Binder substitutions against a Pseudomonadota nucleotidyl transferase domain protein

The target is a polymerase nucleotidyl transferase domain-containing protein from Pseudomonadota.

Target sequence: MDTKPQIFNMAGVIPPIDENDGTSPHRSPYTISIVNLIELFAYKEERRAILDGLLRYRAELYKAGLASGYQWLNGSFTTNIETLENRPPNDIDVVTFFHLPNGETQLSFLPKTKDLFTTKLTKLNFKVDAYPVILGQNLTYELIQRITYWYSMWSHRKSDNLWKGFLEVPLNYEEDQQAIVLLNCKGGIA

Starting minibinder sequence: VKRRKYALTLNLNDPDDISVEEVDGDNEVDGDVNYIYPEEDEDDDDYVTFYLYVSDEELEAFRR

Backbone model:
């Protein structure tokens, strides 16, 4: 059983910025490895179940050909919800940023992978509230608008609009294998 | 490349039931492939909709 990490500030959220320098480039979202995510957040049984679901979800992404890219992680999972509201998180919110696999278009790929990007199904099967962002070869106005939408939406706690931080993890098959072993060693995957 | 906004609707129980319909309004853009957002109909567990910017070439290839 791991001890609760000190990633949360006194308000029970990840700090959105450096408290000593509000102009610092070191700000949310914070990039960490999938292994470090397990190290920081696997301290309760319900959290371990969600992390297991996330790892299984990422495995399906790799099988679909999405071997590179990154994810933004948010929701009550990224808050001290157990202390703040005396309940566990139920799921984790995930936006996956990826390029289409070679030879695919959005119209050929999305029907084949509907189970990975249909939020009702990903929540049921993986405890993951999943959303896609398909990256193109060029930066477009629409891509910028989509990225800033997710940044803005995820930079506050819904209950009171408190400014909060969130996390970024890369997709990395080899690191996921290490994370699976680490999570199993922490015991009790339900 | 010019793209317009379409709704791609998928039937979760029937892989052959796919619709692609243009969204009303002036939604033309010039650019790369971008996904806007998925939208699920809360009252209908059988369908999911994705809003996409699609070129004429992509649409033609899909409808073949």
């Amino acid at each position: 059983m791991d001890t609760k990490p000190q990633i949360f500030n006194m308000a029970g959220v990840i700090p959105p910025i450096d408290e000593n320098d509000g102009t610092s480039p070191h700000r949310s979202p914070y990039t960490i490895s999938i292994v470090n995510l397990i190290e920081l957040f696997a301290y309760k049984e319900e959290r371990r179940a969600i992390l297991d679901g996330l790892l299984r979800y990422r495995a399906e992404l790799y099988k679909a050909g999405l071997a590179s890219g990154y994810q933004w992680l948010n929701g009550s999972f990224t808050t001290n919800i157990e202390t703040l509201e005396n309940r566990p998180p139920n799921d984790i919110d995930v936006v996956t940023f990826f390029h289409l696999p070679n030879g695919e278009t959005q119209l050929s790929f999305l029907p084949k992978t509907k189970d990975l990007f249909t939020t009702k199904l990903t929540k049921l099967n993986f405890k993951v509230d999943a959303y896609p962002v398909i990256l193109g070869q060029n930066l477009t106005y629409e891509l910028i608008q989509r990225i800033t939408y997710w940044y803005s939406m995820w930079s506050h706690r819904k209950s009171d609009n408190l400014w909060k931080g969130f996390l970024e993890v890369p997709l990395n098959y080899e690191e996921d294998q290490q994370a699976i072993v680490l999570l199993n060693c922490k015991g009790g995957i339900a | 490349v010019k793209r317009r906004k379409y709704a791609l609707t998928l039937n979760l129980n029937d892989p052959d039931d796919i619709s692609v319909e243009e969204v009303d309004g002036d939604n033309e853009v010039d650019g790369d492939v971008n996904y806007i957002y998925p939208e699920e109909d809360e009252d209908d567990d059988d369908y999911v909709t994705f809003y996409l910017y699609v070129s004429d070439e992509e649409l033609e290839a899909f409808r073949r």

All structures and changes in binding described here are computed predictions, not laboratory measurements.

The first step makes N11→H + P38→V + D45→P in the binder, and its predicted effect on binding is favorable. Strand position 38 shifts its packing from target Y131 to P132. Loop position 45 trades a salt bridge with target K120 for a backbone hydrogen bond to the same residue, while position 11 only grazes target K114, before and after. No single substitution can take the credit, and all three are carried forward as the running best.

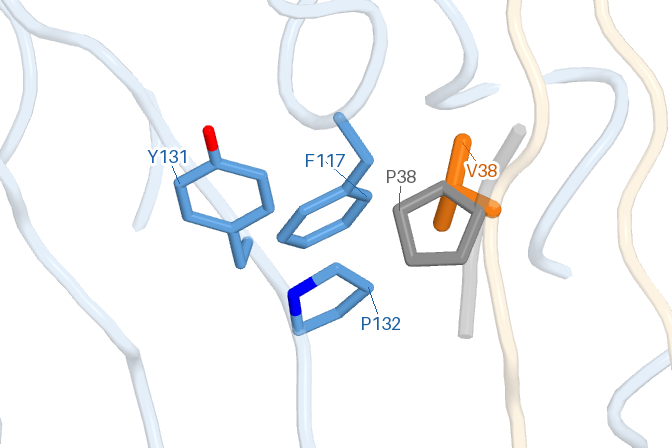
P38→V beside target F117, Y131 and P132, with the old side chain in gray, the new one in orange and target residues in blue. Each close-up shows one of several predicted models, with close polar atoms joined by dashes; the description keeps to bonds found in a majority of the models.

Now, when it comes to L8→G, predicted binding gets much worse. L8, on the binder's first strand, rests against target L107, L110 and P111. Glycine has no side chain to cover this nonpolar patch and tends to loosen a strand, and either effect could explain why the binder can no longer be placed reliably. L8 stays.

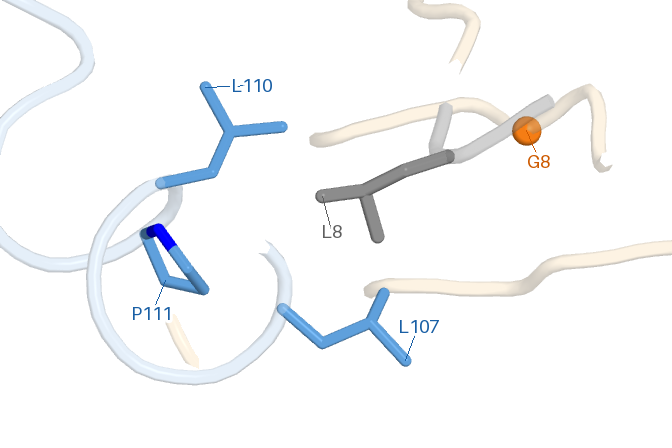
L8→G with target L107, L110 and P111.

With L52→K, predicted affinity falls far below the running best. L52, on the binder's fourth strand, lies against target Q106 and L110, whereas the lysine variant has no dependable bound arrangement. A likely reason is the cost of burying a charge beside a target leucine. The substitution is dropped.

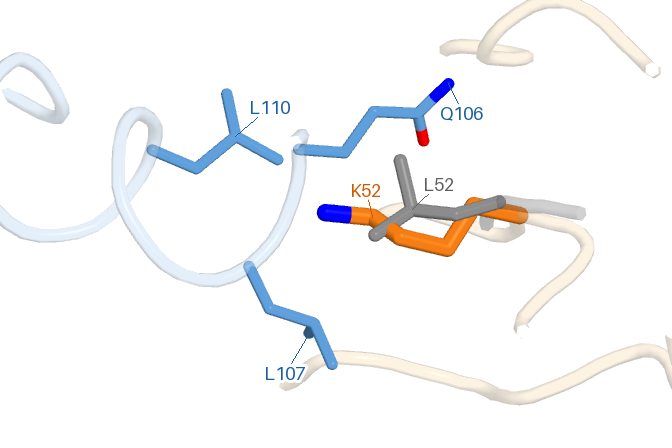
L52→K with target Q106, L107 and L110.

For L10→F + L12→E + V33→L, the computed effect on binding is strongly unfavorable. Binder F10 keeps the contacts with target P111 and K114 and adds L110. Loop position 12 gives up packing against target K114, T118 and L121 for a salt bridge with K120. Position 33 leaves target T140 and E142 and merely brushes other residues. The lost packing may outweigh the new salt bridge, since exposed charge pairs compete with water, but the three effects cannot be separated. None is kept.

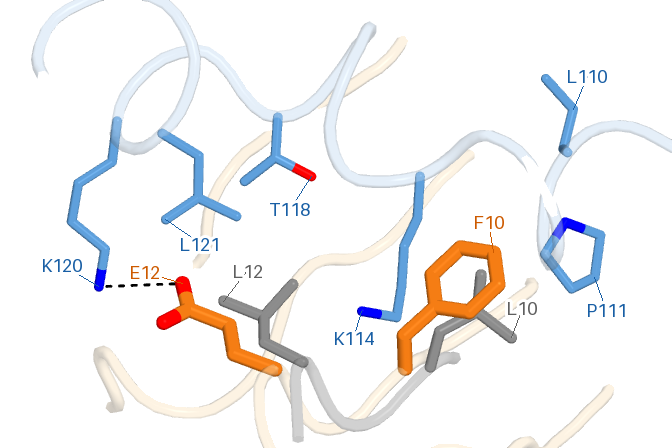
L12→E and L10→F with target L110, P111, K114, T118, K120 and L121.

When it comes to H11→P + D32→E + L52→F, modelled binding gets much worse. Binder E32 adds hydrogen bonding to target N138, and F52 reaches target L107 as well as Q106 and L110. Elsewhere, however, binder L8 loses target L110, binder L12 loses target L121, and binder Y53 loses its backbone hydrogen bond to target Q106. Proline, which lacks a backbone NH, may disturb the first strand, or the phenylalanine may crowd its neighbors. The set is discarded.

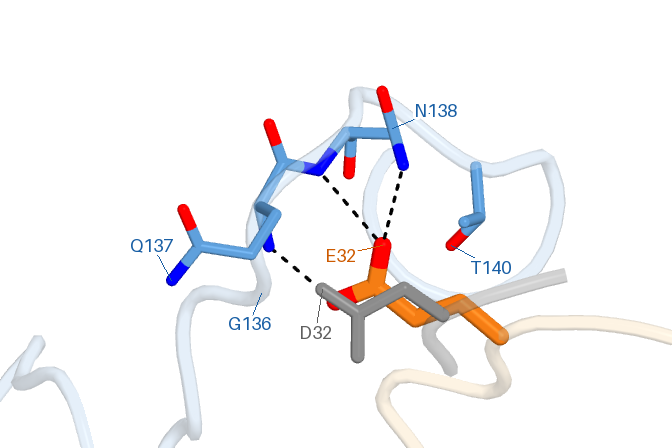
D32→E with target G136, Q137, N138 and T140.

After L8→W, expected affinity is sharply diminished versus the running best. The leucine's fit against target L107, L110 and P111 gives way to a complex that cannot be modelled with confidence. Since glycine has the same result, this site probably needs a nonpolar side chain of about leucine's size. L8 is retained.

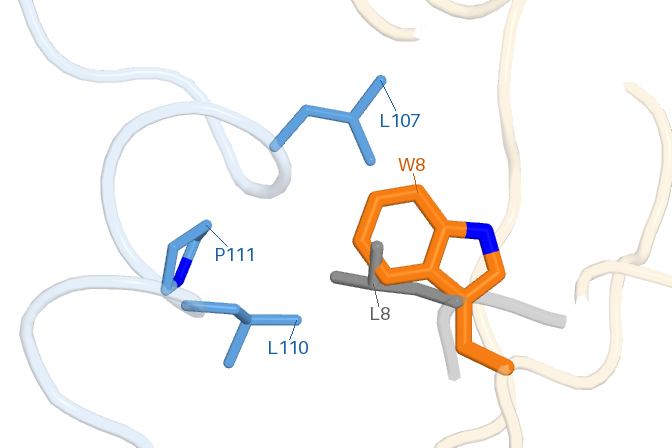
L8→W with target L107, L110 and P111.

The predicted effect of Y35→R on binding is unfavorable. The tyrosine in this binder loop only skims target Q106 and R146, while the arginine forms a salt bridge with target E142. That looks like a gain, so the contacts do not explain the result. The running best keeps Y35.

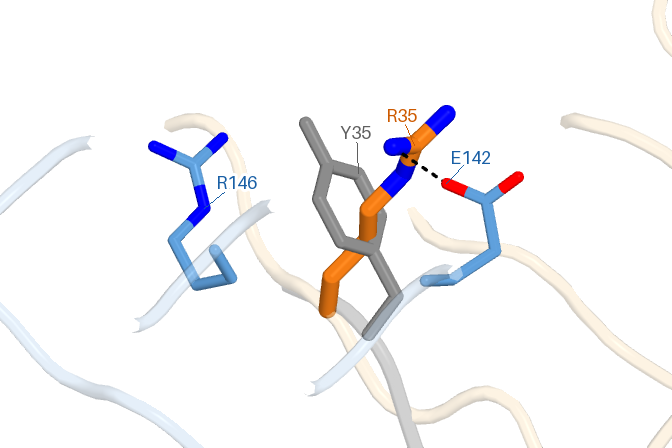
Y35→R with target E142 and R146.

As for E58→A, predicted binding gets worse. E58, in the binder's helix, lightly touches target T105, Q106 and L107, and alanine keeps only a faint contact with L107. Binder L52 picks up target L107, but binder D32 stops packing against target G136 and Q137. The longer, polar glutamate may help seat the binder despite its light contacts, and it stays.

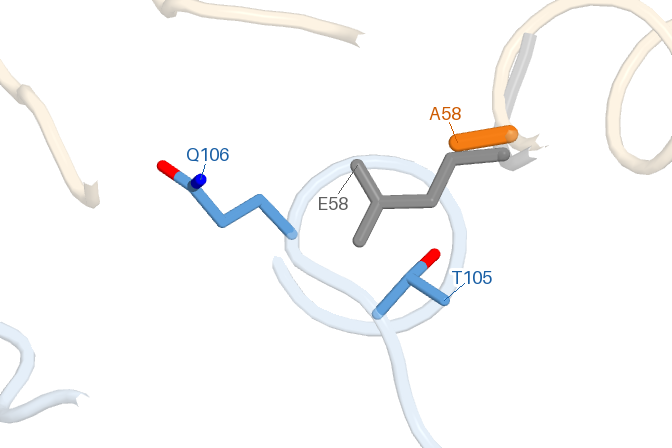
E58→A with target T105 and Q106.

With F50→I, computed affinity is diminished versus the running best. From the binder's fourth strand, F50 spans target L110, K114 and F117. Isoleucine reaches only L110, and binder L8 and L52 both lose their hold on that residue. The aromatic ring seems to supply reach and to support the packing around it, so F50 remains.

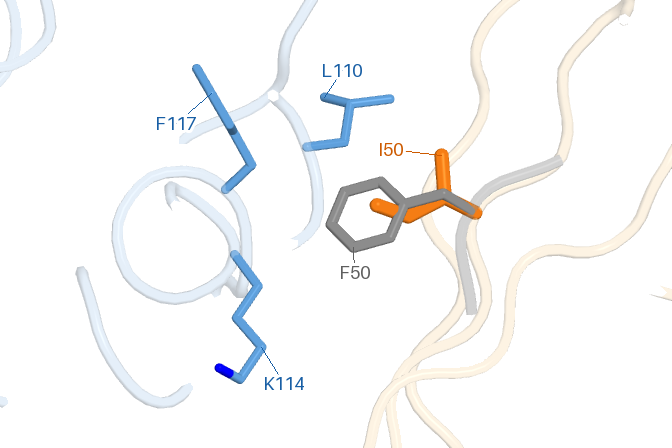
F50→I with target L110, K114 and F117.

For L8→W + E58→Y + F62→K, the predicted effect on binding is strongly unfavorable. In the running best, binder L8 and F62 both press on target L107, with binder E58 close by, but the variant has no trustworthy placement. L8→W does this much damage alone, so little can be concluded about the two helix substitutions. All three are dropped.

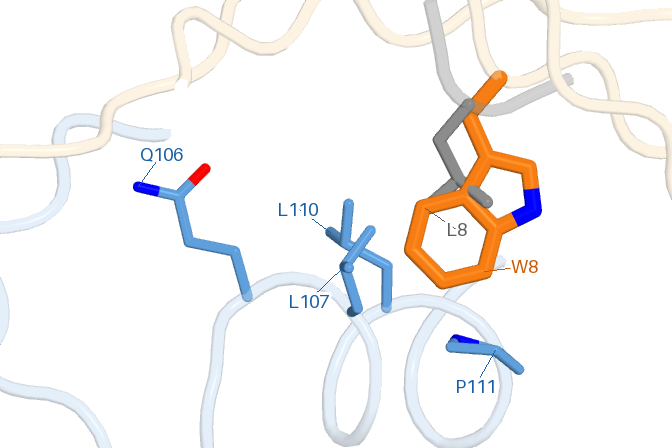
L8→W with target Q106, L107, L110 and P111.

Now, when it comes to L52→I, predicted binding gets better. The side chain keeps target Q106 and exchanges L110 for L107. Binder V20 now also meets target L107, and binder N34 settles against target T140 and L143, although binder L8 loses target P111 and binder Y53 loses its backbone hydrogen bond to target Q106. Isoleucine preserves leucine's size and nonpolar character but branches closer to the backbone, a shape that suits strands and may fit better here. This design becomes the running best.

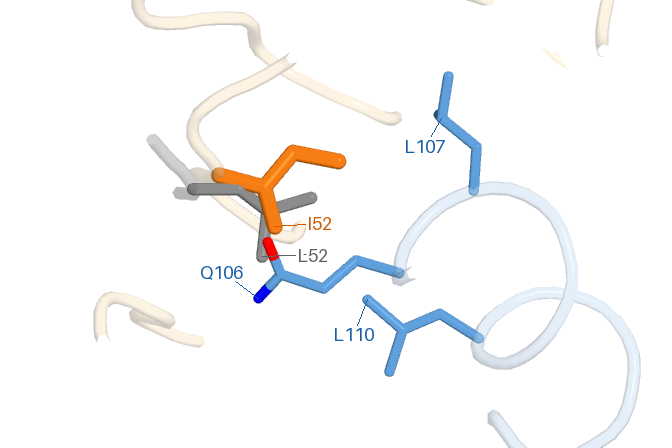
L52→I with target Q106, L107 and L110.

After F62→M, modelled affinity is lower than in the running best. Methionine still touches target L107 from the binder's helix, but binder V20 loses its contact with that leucine. A flexible chain may hold this cluster together less well than a rigid ring does. F62 is kept.

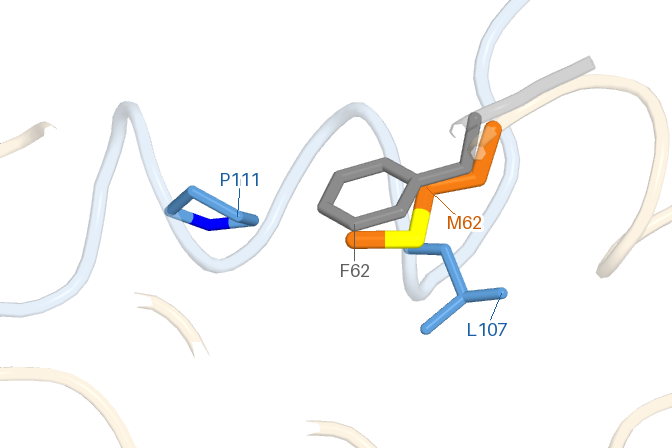
F62→M with target L107 and P111.

The computed effect of L10→I + Y35→F + I52→V on binding is unfavorable. Binder position 10 keeps target P111 and K114. Position 35 retains its backbone hydrogen bond to target Q106 but moves its ring from E142 to L110, P132 and I134. The shorter V52 no longer reaches target L107, nor does binder V20. Thinner coverage of L107 is a plausible cause, though this step does not isolate it. The running best is unchanged.

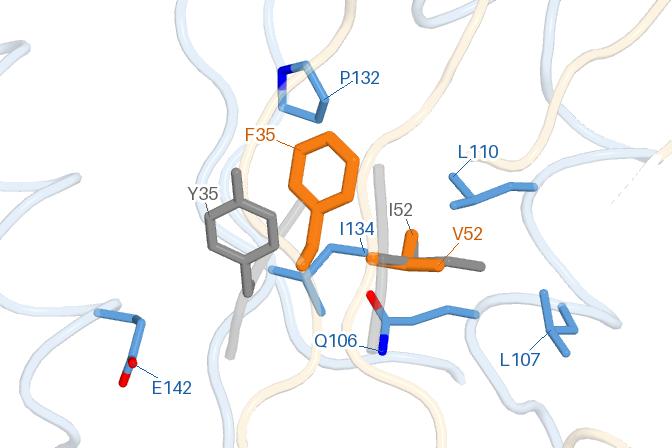
Y35→F and I52→V with target Q106, L107, L110, P132, I134 and E142.

Turning to I36→L, binding is predicted to get better. Both side chains at this binder loop position nestle against target L110, P132 and I134, and binder L8 regains target P111. The unchanged partners of position 36 explain little, though leucine's shape may suit this nonpolar surface more closely. L36 joins the running best.

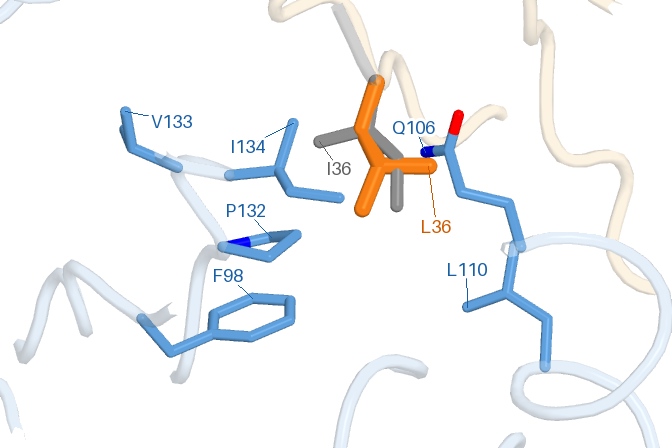
I36→L with target F98, Q106, L110, P132, V133 and I134.

With V29→K, predicted affinity stays about level with the running best. The valine, in a binder loop, has no consistent partner on the target, whereas lysine lies against target E142 and forms a salt bridge with it. The attraction may be offset by the cost of shedding water and fixing a flexible side chain in place. The substitution is not carried forward.

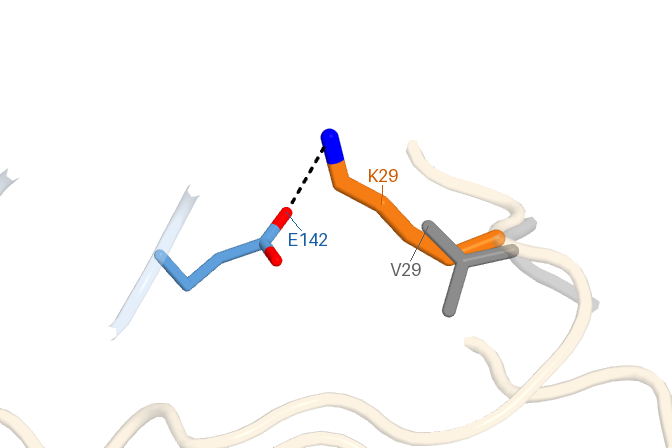
V29→K with target E142.

For V20→L + V29→K + D56→E, the expected effect on binding is about neutral. Position 20, on the binder's second strand, touches target L107 with either side chain. Binder K29 again pairs with target E142, and helix position 56 makes no lasting contact before or after. As K29 alone changes little, the two conservative substitutions appear to be tolerated together. None is adopted.

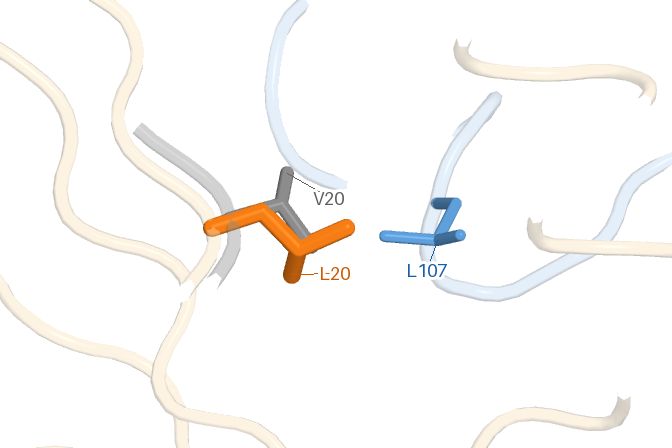
V20→L with target L107.

The best design overall carries N11→H + I36→L + P38→V + D45→P + L52→I. It is predicted to bind far better than the starting design, and its interface is modelled with confidence.

Final sequence: VKRRKYALTLHLNDPDDISVEEVDGDNEVDGDVNYLYVEEDEDDPDYVTFYIYVSDEELEAFRR

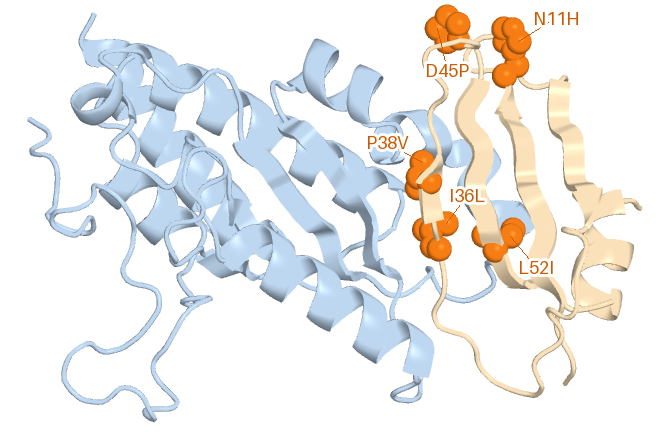
The whole final complex, with the target in pale blue, the binder in pale orange and the side chains that differ from the start as orange spheres.

The predictions favor a binder that covers the target's helical patch of L107, L110, P111 and F117, and the neighboring strand residues P132 and I134, with closely fitted nonpolar side chains. On the binder, single substitutions support leucine at 8 and 36, isoleucine at 52, and phenylalanine at 50 and 62. Binder L10, L12 and V38 extend the packing, although their separate contributions are untested. Around the edge, binder D32, N34, Y35, E40 and P45 make hydrogen bonds, and glutamate is preferred to alanine at 58.

The predictions argue against greatly shrinking or enlarging binder position 8, placing lysine at 52, or giving up the rings at 50 and 62. New salt bridges to target E142 bring no predicted gain, being neutral from binder position 29 and unfavorable from 35. What the predictions reward most clearly is a finer fit of nonpolar shape, sometimes as subtle as the choice between leucine and isoleucine.